A minibinder against a NIPSNAP family protein

Target, a NIPSNAP family protein from Sphingomonadaceae: MIHEFRRYRIKPGMLASYLDAFERLALPSAKRHMRLLAFWTSDIGDLNHVFHLWEFEDHQHRADSYAAMRAEPQYRDEFVPLALPMVEAMHSSILTPTGFSAALPLIAGR

Starting binder, 87 residues: GPDIVKAFLKKFFGIDGENFEVPVESTEVSVDEVLEYLDSYSDEEIDELESFLKELKKDHPDNESLSAVIDHVLLIIIEIRHKRKKQ

Modelled complex:
Amino acid sequence: MIHEFRRYRIKPGMLASYLDAFERLALPSAKRHMRLLAFWTSDIGDLNHVFHLWEFEDHQHRADSYAAMRAEPQYRDEFVPLALPMVEAMHSSILTPTGFSAALPLIAGR
Amino acid sequence: GPDIVKAFLKKFFGIDGENFEVPVESTEVSVDEVLEYLDSYSDEEIDELESFLKELKKDHPDNESLSAVIDHVLLIIIEIRHKRKKQ
């Protein structure tokens, strides 16, 4: 089991529009192919950022899940052209949960 | 060709030669910088870059930093193609 922590910096003034676009145009495809554990915005520190945490069985499942989501017309043809112009920068960390992390509410309640 | 792909990998992924480890400072992908850089690429050059990146990711499945930055660039290529279809 692996996790992916994604951090996108959003252009000033576009955060609300990005969140709306994601919920309407990306989230349906994402939920069909992937497991979203949490999605946040920042209040302090990294302003104008979205952070989201995903769970995959392994690297192959991650690769297959991305390929499936990106093939969906709504994601590819509506979400990407609307939302990607709102994004300044993208970062991702692929993570292995610690042994004690499995018992914590976010992961245990999946 | 291979020269434009190598230049891209060096500029954005910090990769020079056959060592595909992405330096920490290159793990963040700037959307506008990549869009501006690739704006001068022909459709054929975009196709070459995309094919190389997909194959590189497939050949290095356990390289997490490489997979992450490739996925970000593949997403930007989707946007490039969308823009060029509308022109």

The site combined strand residues, including R6 to R9 and E88 to S92, with helical residues between H59 and P85. Binder positions 27 to 32, running from a loop into helix 2, lay along the strands, while helix 4 reached across both regions. Below, names such as R70 mean target residues unless marked otherwise, and changes are always in the binder.

All structures and effects on binding were computed, and none was tested experimentally. Each round altered the incumbent, the best design so far, and was compared with it.

Round 1 changed V to W at position 29, E to Y at 64, A to H at 68 and D to E at 71. The calculation strongly disfavored the set. The histidine added hydrogen bonds to E4 and S92, but position 64 lost I94, and binder H72 lost its packing on M90 and H91. Four larger side chains may have crowded the interface.

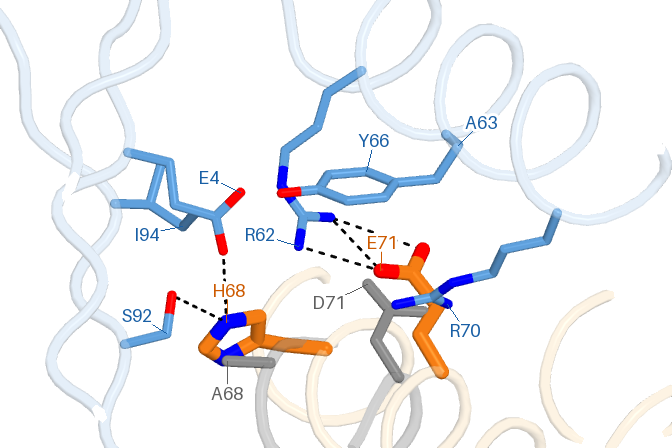
A to H at 68 and D to E at 71 near E4, R62 and S92, with old side chains gray, new ones orange and target residues blue. Only one of the repeated predictions is pictured each time, with dashes for its possible hydrogen bonds; the description keeps to bonds found in a majority of the models.

Round 2 changed T to Q at position 27, E to Y at 28, I to Y at 76 and H to W at 82, and was strongly disfavored. No reliable pose emerged. The glutamate had paired with R7 and R9, as tyrosine cannot, but no single change could be blamed.

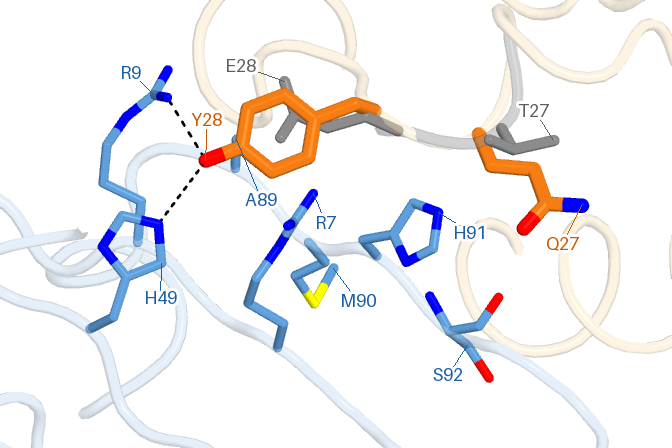
E to Y at 28 and T to Q at 27, with R7, R9 and H91.

Round 3 changed L to F at position 75, in helix 4, which the calculation disfavored. The ring kept Y75, V80 and L84 and reached M90, but lost R70. Extra hydrophobic bulk apparently did not suit this spot.

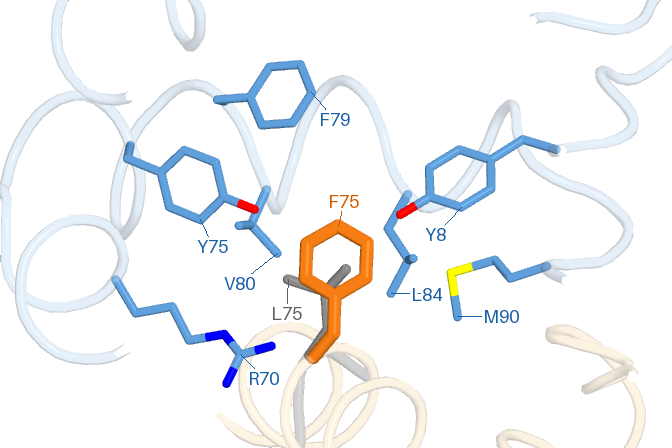
L to F at 75, with R70, Y75 and M90.

Round 4 changed V to T at position 31, D to S at 71, H to N at 72 and E to K at 79. These were disfavored. New hydrogen bonds formed, but position 31 stopped packing on V87, E88 and M90, and position 71 lost its salt bridge to R62. Those losses may have outweighed the gains.

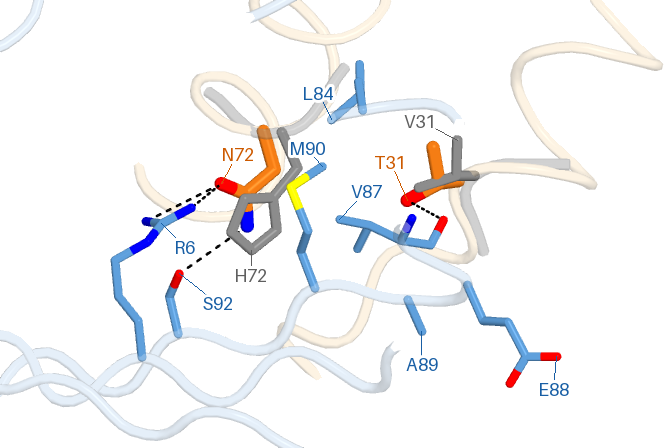
V to T at 31 and H to N at 72, with R6, V87 and M90.

Round 5 changed E to T at position 28, H to V at 72, I to Q at 78 and E to L at 79. The calculation strongly disfavored them and gave no dependable pose. Removing the acid beside R7 and R9 was one possible cause among several.

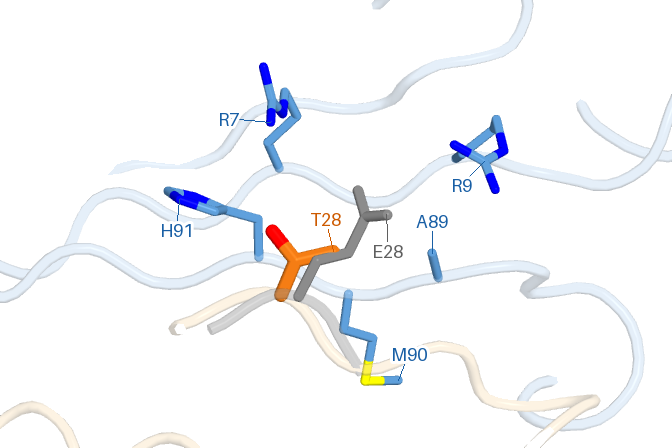
E to T at 28, with R7 and R9.

Round 6 changed E to L at position 79 alone. It was favored and became the incumbent. Glutamate had packed only on L84, whereas leucine covered P81, L84 and P85, a nonpolar patch that plausibly preferred a nonpolar partner. This suggested that the trouble in round 5 lay among the other changes.

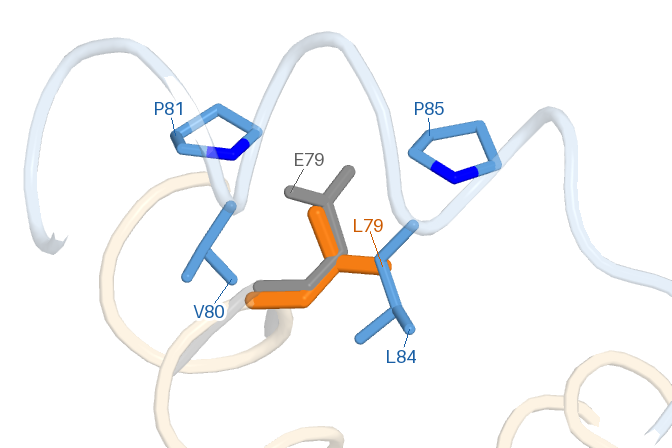
E to L at 79, with P81, L84 and P85.

Round 7 changed S to L at position 30, V to Y at 31, E to M at 64 and H to Y at 82, a strongly disfavored combination. Tyrosine at 31 reached P85 but gave up packing on V87, E88 and M90, perhaps being too large for valine's niche. Position 64 also lost a hydrogen bond to H59.

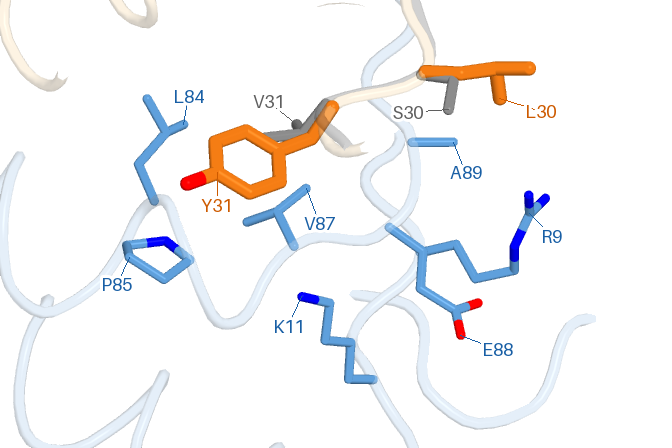
V to Y at 31 and S to L at 30, with P85, V87 and E88.

Round 8 changed E to D at position 28. The calculation was indifferent, so the incumbent stayed. A salt bridge to R9 gave way to one with R7, suggesting that either acid could serve these arginines.

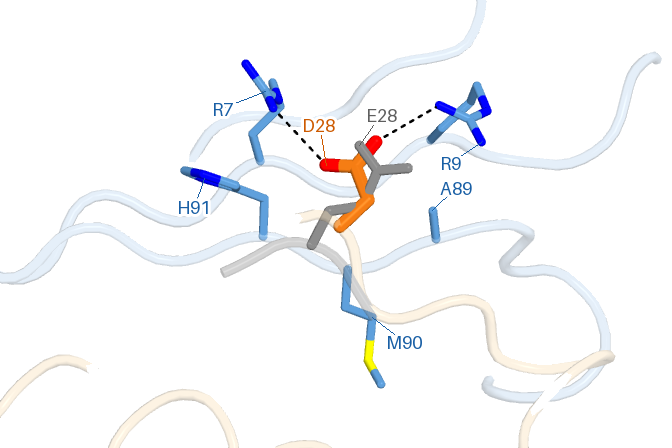
E to D at 28, with R7 and R9.

Round 9 changed T to S at position 27 and was neither favored nor disfavored. Hydrogen bonds to H91 and the S92 backbone disappeared, so they seemed to contribute little.

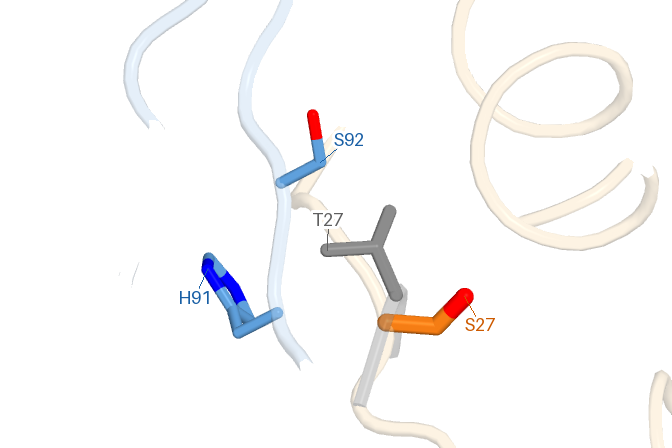
T to S at 27, with H91 and S92.

Round 10 changed E to D at position 28, D to N at 32, E to F at 64 and L to K at 74. Together they were strongly disfavored. The first had been neutral alone, which pointed to the others. Asparagine lost the salt bridge to K11, phenylalanine lost I94, and lysine brought a positive charge close to R70.

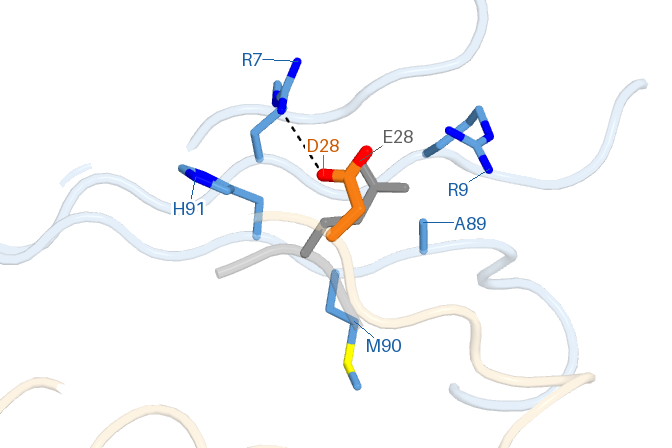
E to D at 28, with R7 and R9.

Round 11 changed V to I at position 29, P to V at 61, E to P at 64 and I to K at 80. The calculation favored the set, and all four were carried forward. Valine gave loop position 61 new packing on H59 and Q60. Proline kept H59 and I94 and may have steadied the beginning of helix 4. Position 29 retained its backbone hydrogen bond to M90, and 80 still made no lasting contact. The credit could not be divided.

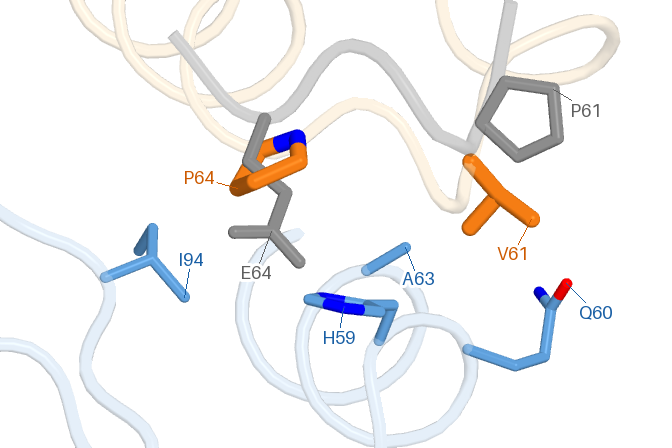
E to P at 64 and P to V at 61, with H59, Q60 and I94.

Round 12 changed L to S at position 75, drawing no clear preference from the calculation. Serine only grazed R70, Y75, V80 and L84, where leucine had packed, while binder D71 gained a salt bridge to R70. The leucine thus appeared dispensable, though it stayed in the incumbent.

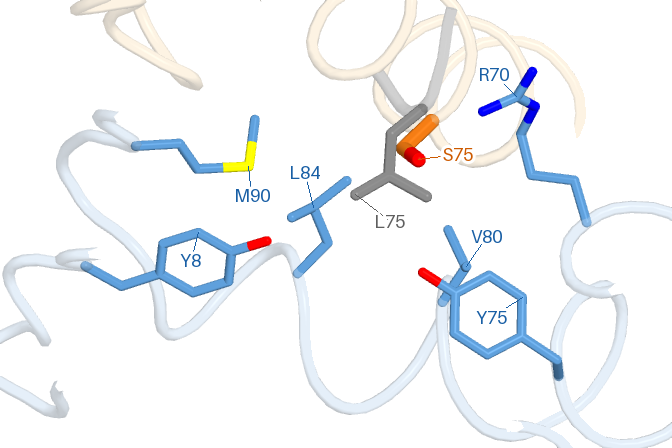
L to S at 75, with R70, Y75, V80 and L84.

Round 13 changed N to D at position 19, F to L at 20, D to Q at 62 and H to Y at 82. This group was disfavored. Glutamine gained packing on H59, but position 82 lost D77 and a hydrogen bond to the R76 backbone. Positions 19 and 20 made no consistent target contact, so any effect of theirs was probably indirect.

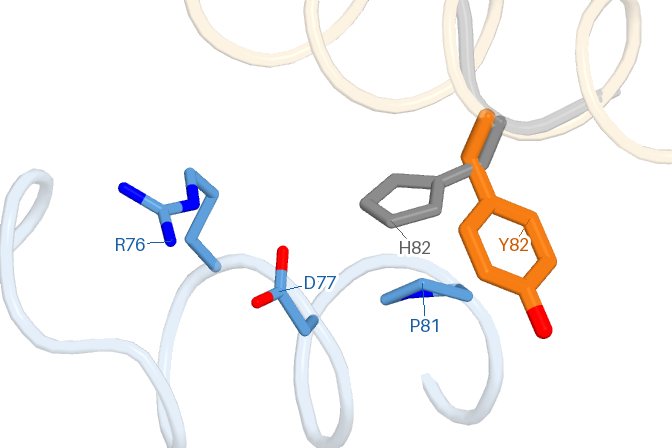
H to Y at 82, with R76, D77 and P81.

Round 14 changed L to D at position 75. The calculation favored it, giving a new incumbent. Aspartate traded packing on V80 and L84 for a salt bridge to R70 and a hydrogen bond to Y75, and binder D71 also paired with R70. With phenylalanine disfavored and serine neutral here, the gain probably came from complementing the arginine's charge.

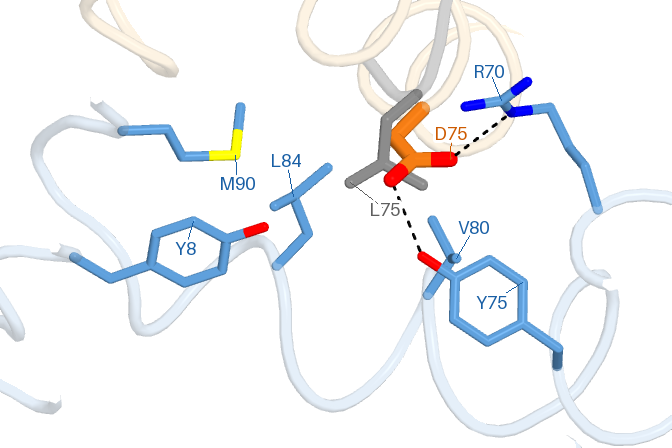
L to D at 75, with R70 and Y75.

Round 15 changed I to Y at position 29 and was strongly disfavored. The backbone bond to M90 survived, but binder T27, E28 and H72 lost polar contacts with H91, R7 and S92, respectively. A large ring may have displaced the loop, as tryptophan might have in round 1.

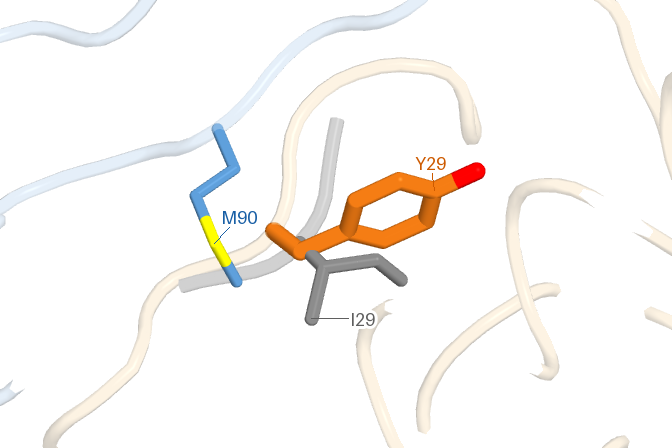
I to Y at 29, with M90.

Round 16 changed L to W at position 74, which was disfavored. Both side chains packed on R70, but binder I78 lost that residue and binder D71 lost Y66. With packing gained elsewhere, the contacts offered no clear explanation.

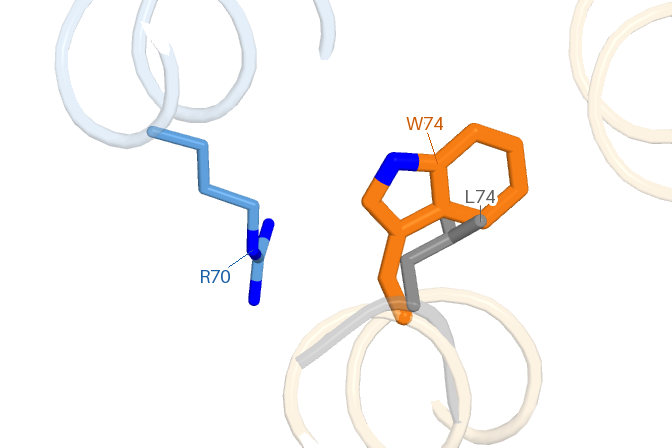
L to W at 74, with R70.

Round 17 changed V to I at position 61. The calculation rated the two about equally, and valine stayed. Isoleucine packed on the same H59 and Q60, its extra carbon finding no new partner.

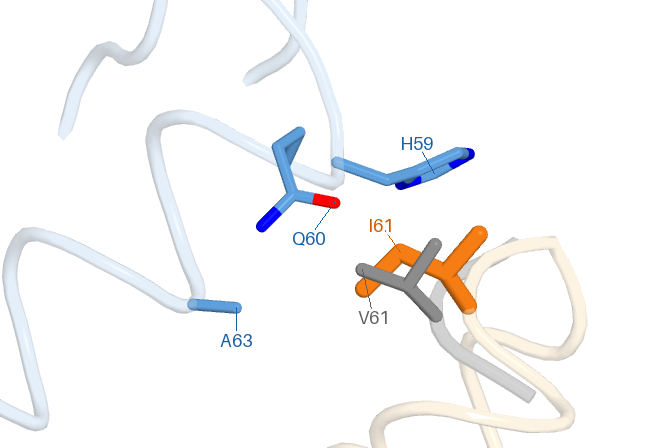
V to I at 61, with H59 and Q60.

Round 18 changed I to H at position 78, and the calculation strongly disfavored it. Histidine gained a hydrogen bond to the R76 backbone but lost packing on R70, while binder E28 and H72 lost polar contacts with R9 and S92. A branched aliphatic side chain probably fitted better between V80 and the arginine stems.

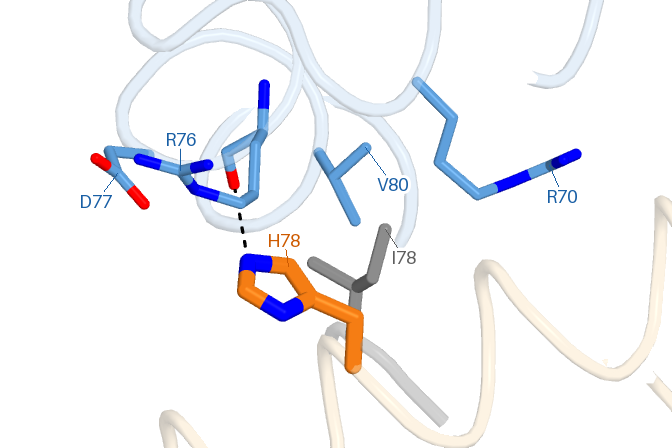
I to H at 78, with R70, R76 and V80.

The best design was the incumbent from round 14, carrying binder I29, V61, P64, D75, L79 and K80. The calculation strongly favored it over the start, and its interface was predicted with confidence.

Final binder: GPDIVKAFLKKFFGIDGENFEVPVESTEISVDEVLEYLDSYSDEEIDELESFLKELKKDHVDNPSLSAVIDHVLDIIILKRHKRKKQ

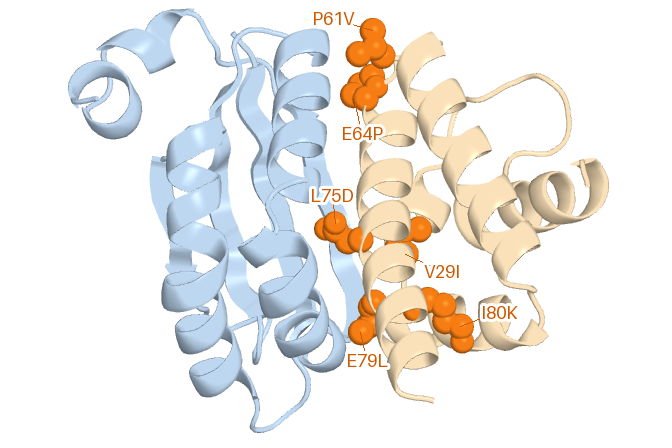
The final complex, with the target pale blue, the binder pale orange and side chains that differ from the start as orange spheres.

The predictions favored a binder that met this target's positive charges with acids: position 28 at R7 and R9, 32 at K11, 71 at R62 and R70, and 75 at R70. Single changes most directly supported aspartate at 75, leucine at 79 against P81, L84 and P85, and isoleucine at 78 against V80. Positions 29 and 31 anchored the backbone to M90 and E88 and fared best with small branched hydrophobic side chains. Histidine at 72 beside S92, valine or isoleucine at 61, and proline at 64 over H59 and I94 completed the preferred surface, although their separate contributions were not established.

The predictions argued against large aromatic side chains at 29, 74 and 75, and against histidine at 78. On the weaker evidence of grouped changes, they also discouraged aromatics at 31, 64 and 82, removing the acids at 28, 32 or 71, and placing lysine at 74 beside R70.